Student: Which surface of the target, an ECF-type RNA polymerase sigma factor from Flavobacteriaceae, does our minibinder cover?

Tutor: A mostly helical one, running from hydrophobic residues near the N-terminus, across a mixed polar and aromatic middle, to an acidic patch. The structures and binding changes we discuss are all predicted rather than measured.

Student: The target sequence is MLSLFYPIVLNYKEQFTLSEKELIERCCKQDLRAQSELYQLFADKLFHVCLKYSKNYEDAEDTLQDSFLSIFSKIHQYKKKGSFEGWMKRVVINTALQKYRSKAMLNTVPEENIEEGTGEINFEKENISVDYLLSLIQELPDRYRLVFNLYVLDRFSHKEIAAMLKISEGTSKSNLSRARCFLKQKIEANQHIEK

The 78-residue starting binder is MSNEERLYEMFNLVRFARFLARRGRRRALRSGDRERLEEIRERLRQIVDEIPDGDRVYREIAEEYYREFERAIAQLPR

Folding the sequences together gives this model.
Amino acid sequence: MLSLFYPIVLNYKEQFTLSEKELIERCCKQDLRAQSELYQLFADKLFHVCLKYSKNYEDAEDTLQDSFLSIFSKIHQYKKKGSFEGWMKRVVINTALQKYRSKAMLNTVPEENIEEGTGEINFEKENISVDYLLSLIQELPDRYRLVFNLYVLDRFSHKEIAAMLKISEGTSKSNLSRARCFLKQKIEANQHIEK
Amino acid sequence: MSNEERLYEMFNLVRFARFLARRGRRRALRSGDRERLEEIRERLRQIVDEIPDGDRVYREIAEEYYREFERAIAQLPR
């Protein structure tokens, strides 16, 4: 029964969606229709942000729930500098990082243990699906996953990452280098199997 | 408001309710989530009541959405 109605209802989306302005204004007033519509419109995209910062789906679902609570409580602070979607993604990223800031595991790779840098990975040239890349990112140790996502995928500088994670810029650079090495080795091993 | 728009709102509300209830199936609901779930219940009931009895297909779909909501929260502690 429910599967028959799901495609029909999604066909109404373009007709009945509140404008972005109305959505934001009504969410500031905790309007139930606006909150439910905001969730419907952005849940999947924001969940993908949660997934890449999380070790598994359950962790990502918890982060998404905390993120929407934070979005609804902070939406009145959105000052229309940059896109609304971009603002929500920043709230999600900050929420995802909260669980790691008190963990000692984000600290402490001695700089003398830094592997010599390897070049960037060209994911398009390697013919890698998004789902496979996500699975590899989730296999990373937490300290490498966070720096890889922040620097490579979300384009924060090492200075910004150091401030966000409360680590040194050197630690940020070394964790990125190790993340790249880990991913490169996994991708190269998989190419040998697929042959 | 058309019946199609009513069903769209009900779909969004049920999906939002399942989201809010996810944590409560394993642990206590957050402060305020229970109140929001009750607001959803009241709104869903209101929408069903607004659909004319003669629009039987729409009313059946709306009632099924209401039952889906009730199933979603049935596992929550009182």
């Amino acid at each position: 029964m429910l599967s028959l109605f799901y495609p029909i209802v999604l066909n109404y989306k373009e007709q009945f969606t509140l404008s972005e302005k109305e959505l934001i204004e009504r969410c500031c007033k905790q309007d139930l229709r606006a909150q439910s519509e905001l969730y419907q419109l952005f849940a999947d995209k924001l969940f993908h942000v949660c997934l890449k910062y999380s070790k598994n789906y359950e962790d990502a679902e918890d982060t998404l729930q905390d993120s929407f609570l934070s979005i609804f409580s902070k939406i009145h602070q959105y000052k229309k500098k940059g896109s609304f979607e971009g603002w929500m993604k920043r709230v999600v990223i900050n929420t995802a990082l909260q669980k790691y800031r008190s963990k000692a595991m984000l600290n402490t790779v001695p700089e003398e243990n830094i592997e010599e840098g390897t070049g960037e990975i060209n994911f398009e040239k390697e013919n890698i699906s998004v789902d496979y890349l996500l699975s590899l990112i989730q296999e990373l140790p937490d300290r490498y996953r966070l720096v890889f996502n922040l620097y490579v995928l979300d384009r924060f500088s090492h200075k910004e990452i150091a401030a966000m994670l409360k680590i040194s810029e050197g630690t940020s650079k070394s964790n990125l280098s190790r993340a790249r090495c880990f991913l490169k080795q996994k991708i190269e091993a998989n190419q040998h199997i697929e042959k | 408001m058309s019946n199609e728009e009513r069903l769209y709102e009900m779909f969004n509300l049920v999906r939002f309710a399942r989201f809010l209830a996810r944590r409560g199936r394993r642990r206590a609901l957050r402060s305020g989530d229970r109140e929001r779930l009750e607001e959803i219940r009241e709104r869903l009931r209101q929408i069903v009541d607004e659909i004319p009895d003669g629009d039987r297909v729409y009313r059946e779909i709306a009632e099924e959405y209401y039952r889906e909501f009730e199933r979603a929260i049935a596992q929550l502690p009182r």

In the first round, binder Met10, in helix 1, has no steady target contact. Determine whether binding rises after M10V.

Tutor: No, predicted binding stays about flat, so the starting binder remains the working design. Valine makes no lasting contact either, which probably explains the tolerance.

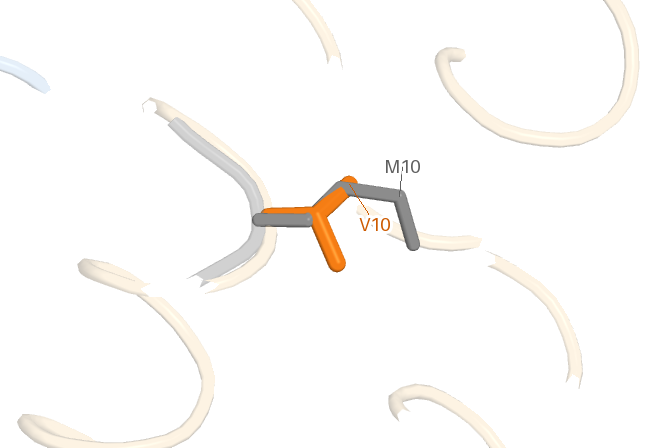
M10V, with the old side chain gray and the new orange; target residues, blue in close-ups, are too distant to appear here. Only one of the repeated predictions is pictured each time, with dashes for its possible hydrogen bonds; the description keeps to bonds found in a majority of the models.

Student: Binder Glu9, in helix 1, rests against target Arg33. Does E9Y cost us anything in binding?

Tutor: Yes, a great deal of predicted binding is lost, so Glu9 stays. The variant has no reliable placement on the target. A bulky, neutral ring may be a poor substitute for a carboxylate beside arginine.

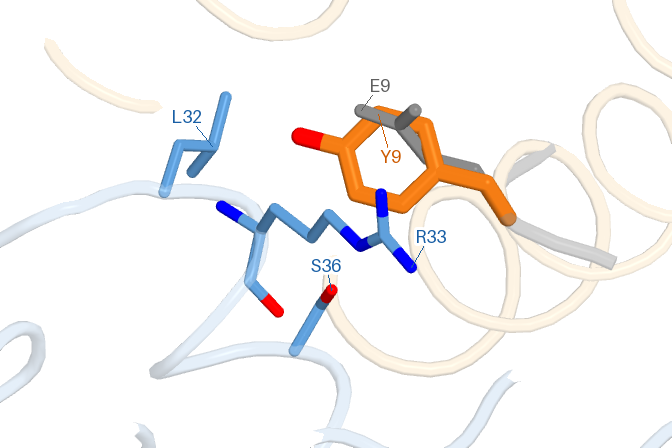
E9Y, overlaid on the earlier design's pose, with target Leu32, Arg33 and Ser36.

Student: Binder Glu39, in helix 2, only grazes target Leu32. Is E39F expected to enhance or reduce affinity?

Tutor: It is expected to reduce it sharply, and we keep Glu39. No convincing complex emerges, which losing so slight a contact doesn't explain.

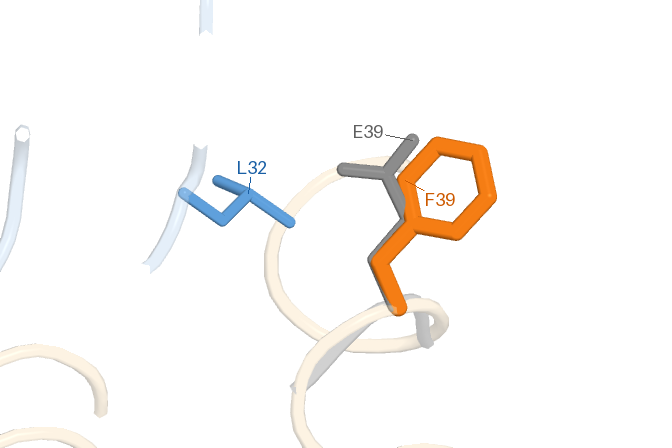
E39F beside target Leu32.

Student: Binder Asn12, in helix 1, lies against target Ser36 and Gln40. Tell me plainly whether N12D helps or harms binding.

Tutor: It harms predicted binding badly, so Asn12 stays. The binder's position becomes uncertain. Aspartate is similar in size but loses the amide's hydrogen-bond donor and adds a negative charge, which nearby target Glu37 may repel.

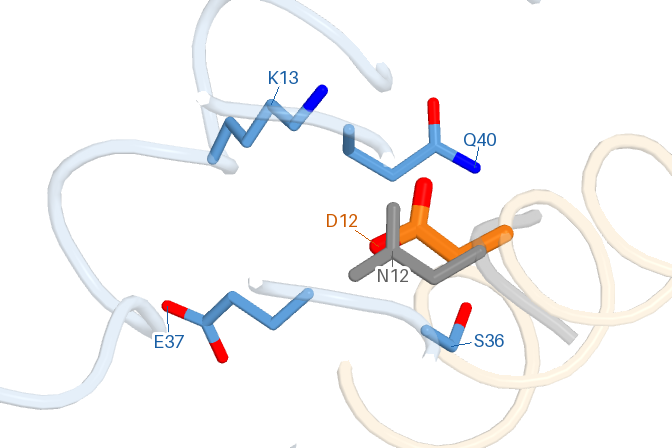
N12D among target Lys13, Ser36, Glu37 and Gln40.

Student: Binder Ile61, in helix 3, touches target Phe5. Does binding rise after I61D?

Tutor: Yes, it is predicted to rise, and I61D enters the working design. Aspartate still touches Phe5, while binder Leu20 loses a backbone hydrogen bond to target Gln65 and binder Glu68 leaves target Leu2. The contacts don't explain the gain; perhaps this position is exposed enough to prefer a polar residue.

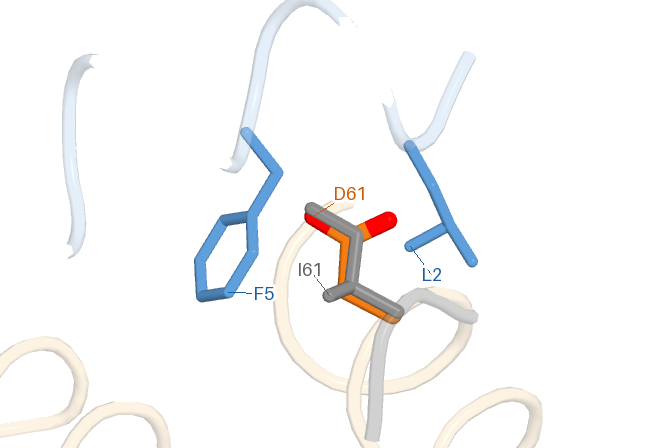
I61D with target Leu2 and Phe5.

Student: Binder Arg23, in helix 1, contacts target Gln65 and forms a salt bridge with target Asp66. Is there a cost to R23Y?

Tutor: No, modelled binding holds, but without a gain we keep Arg23. Tyrosine lies against target Gln65 and Leu69, while binder Arg22 gains a salt bridge to target Asp62 and a hydrogen bond to Gln65. These may offset the lost charge pair.

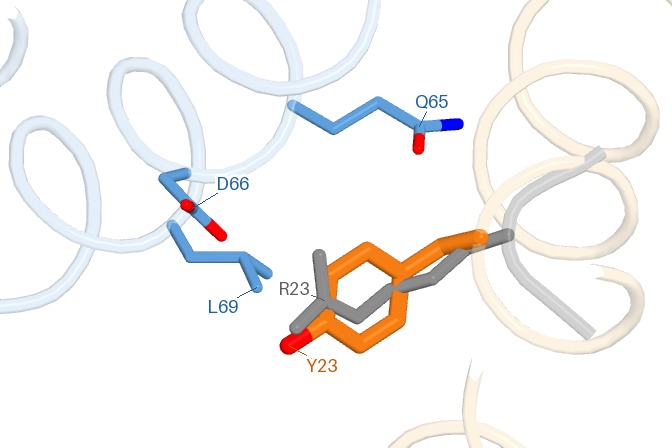
R23Y with target Gln65, Asp66 and Leu69.

Student: Binder Arg27, in a loop, forms salt bridges with target Asp62 and Asp66. Should we expect R27K to enhance or reduce affinity?

Tutor: It is expected to do neither, so Arg27 remains. Lysine keeps the charge but makes no steady contact, suggesting that these particular bridges are dispensable.

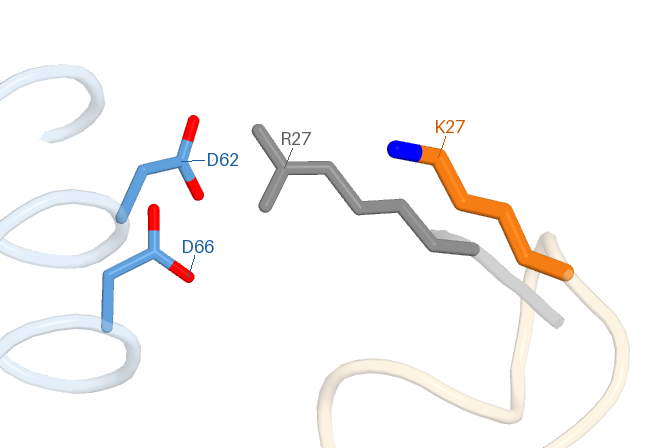
R27K with target Asp62 and Asp66.

Student: This round returns to binder Asp61, against target Phe5. Does D61N help or harm?

Tutor: Neither, really, in the prediction, and Asp61 stays. Asparagine just brushes target Leu4 and Phe5, and binder Arg30 gains a salt bridge to target Asp66. Since the neutral amide does about as well, aspartate's advantage over isoleucine probably comes from polarity more than charge.

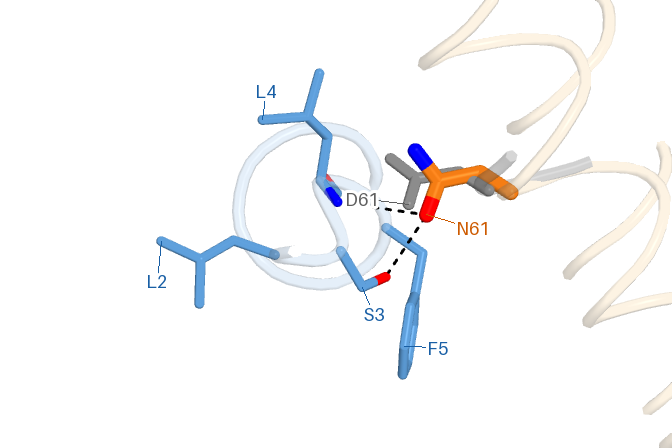
D61N with target Leu2, Ser3, Leu4 and Phe5.

Student: Binder Phe19, in helix 1, sits against target Tyr39, Gln65 and Phe68. Determine whether binding rises after F19M.

Tutor: Yes, computed binding rises, and the working design now carries F19M alongside I61D. Methionine keeps Tyr39 and Gln65 but gives up Phe68. Binder Leu20 regains its backbone hydrogen bond, and binder Arg23 and Arg30 add contacts with target Asp62 and Asp66, respectively. A slimmer, flexible side chain may let the helix settle better against the acidic patch.

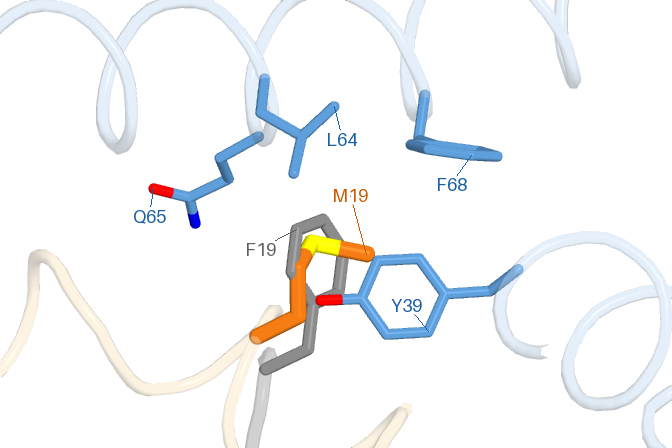
F19M with target Tyr39, Leu64, Gln65 and Phe68.

Student: Binder Tyr65, in helix 3, leans on target Leu2 and Phe5. Does Y65F cost us any binding?

Tutor: No cost is predicted, nor any clear gain, so we retain tyrosine. Phenylalanine has no lasting target contact, and several contacts shift elsewhere. This position apparently contributes little, or the shifts compensate.

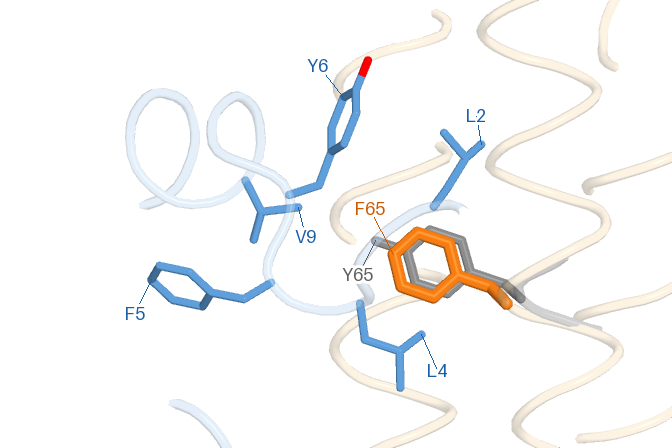
Y65F with target Leu2, Leu4, Phe5, Tyr6 and Val9.

Student: Binder Tyr8, in helix 1, nestles against target Val9, Lys13 and Phe16 and hydrogen-bonds to target Thr17. Is Y8R expected to be affinity-enhancing or affinity-reducing?

Tutor: It is expected to be reducing, so Tyr8 stays. Arginine finds no stable partner, and binder Glu4 and Glu5 lose their packing against target aromatic rings. The tyrosine probably seats this end of the helix, whereas a positive charge near Lys13 may be unwelcome.

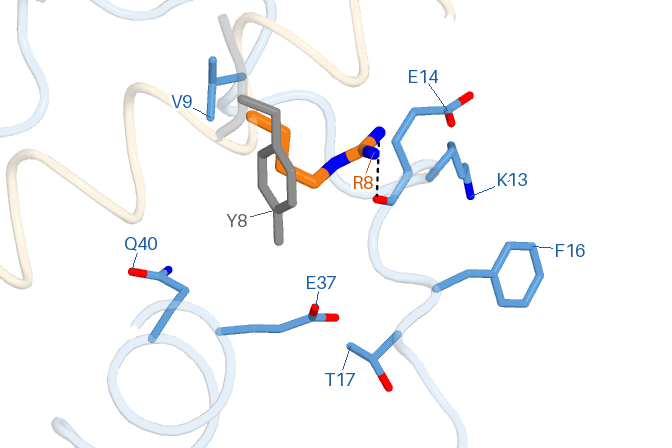
Y8R with target residues including Val9, Lys13, Phe16 and Thr17.

Student: Binder Ile40, in helix 2, meets target Leu32. Tell me plainly whether I40V helps or harms.

Tutor: Neither, as modelled, and we keep Ile40. Valine still reaches Leu32, so a slightly smaller hydrophobic side chain seems sufficient, although a few contacts drop away elsewhere.

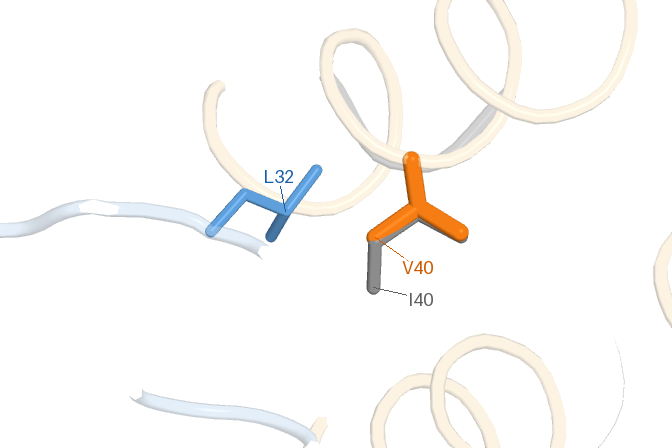
I40V beside target Leu32.

Student: Binder Phe11, in helix 1, contacts target Tyr6, Val9, Leu10 and Gln40. Does binding rise with the replacement F11M?

Tutor: No, predicted binding stays roughly level, and Phe11 remains. Methionine holds on to Val9 alone, so the ring's broader coverage may matter less than it appears to.

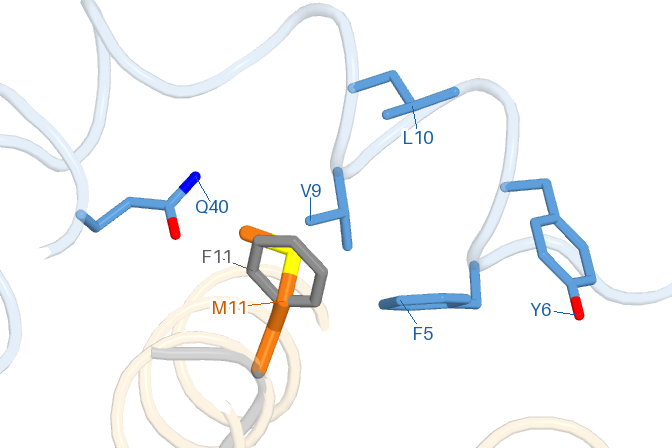
F11M with target Phe5, Tyr6, Val9, Leu10 and Gln40.

Student: The binder's own Phe16, in helix 1, fits among target Leu32, Gln35, Ser36, Tyr39 and Phe72. Does F16A cost us anything?

Tutor: Yes, the predicted loss of binding is large, so we keep phenylalanine. The variant cannot be placed with confidence. Alanine's methyl group probably leaves empty a pocket that the ring fills.

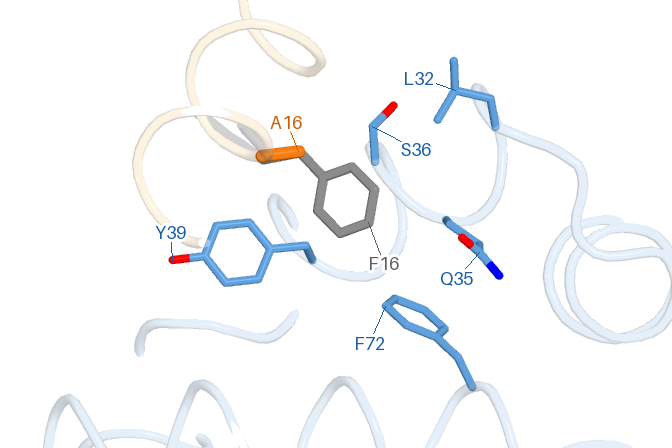
F16A, overlaid on the earlier design's pose, with target Leu32, Gln35, Ser36, Tyr39 and Phe72.

Student: Binder Leu20, in helix 1, has that backbone hydrogen bond to target Gln65. Is L20E expected to enhance or reduce affinity?

Tutor: It is expected to reduce it greatly, and Leu20 stays. Glutamate also hydrogen-bonds to Gln65, but binder Phe16 loses contact with target Leu32 and Gln35, and binder Arg22 no longer packs against target Glu61. A charge one helical turn from Phe16 may disturb how that ring sits.

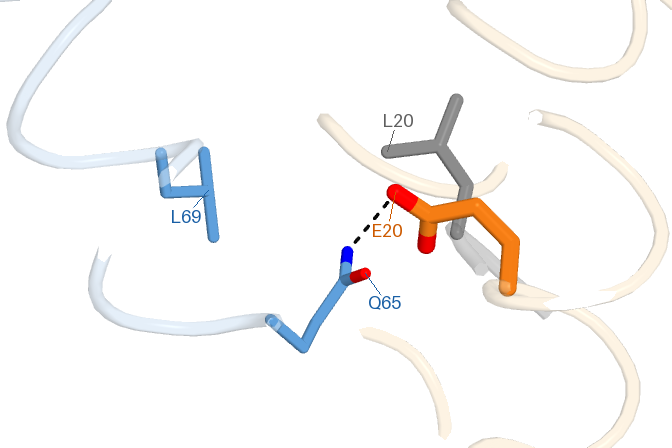
L20E with target Gln65 and Leu69.

Student: Which design comes out best overall?

Tutor: The working design with the replacements I61D and F19M. It is predicted to bind far better than the start, with a confidently modelled interface. Its sequence is MSNEERLYEMFNLVRFARMLARRGRRRALRSGDRERLEEIRERLRQIVDEIPDGDRVYREDAEEYYREFERAIAQLPR

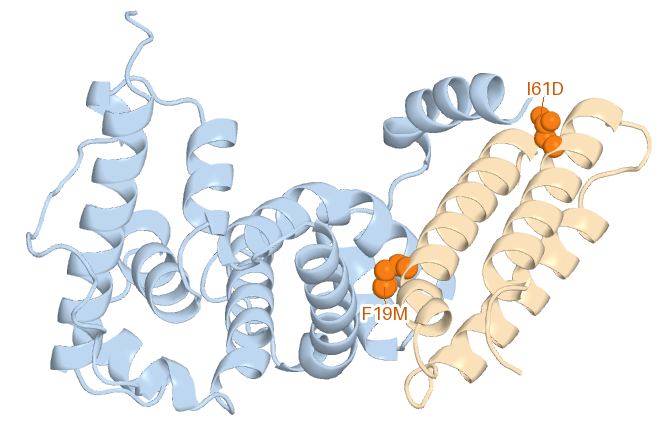
The final complex, with the target pale blue, the binder pale orange, and the I61D and F19M side chains as orange spheres.

Student: So what does this target want from a binder?

Tutor: The predictions favor an interface carried by helix 1. It has an aromatic ring at binder position 16 among target Leu32, Tyr39 and Phe72, tyrosine at 8, glutamate at 9 beside target Arg33, a neutral amide at 12 and leucine at 20. Flexible methionine is preferred to phenylalanine at 19, and in helix 3 a small polar residue is preferred to isoleucine at 61. Arginines face the target's acidic patch, though binder Arg23 and Arg27 can each be replaced, and binder positions 10, 11, 40 and 65 tolerate the mild changes tried.

The predictions argue against shrinking the binder's side chain at 16 to alanine, placing negative charge at 12 or 20, putting arginine at 8, or trading the glutamates at 9 and 39 for aromatic rings.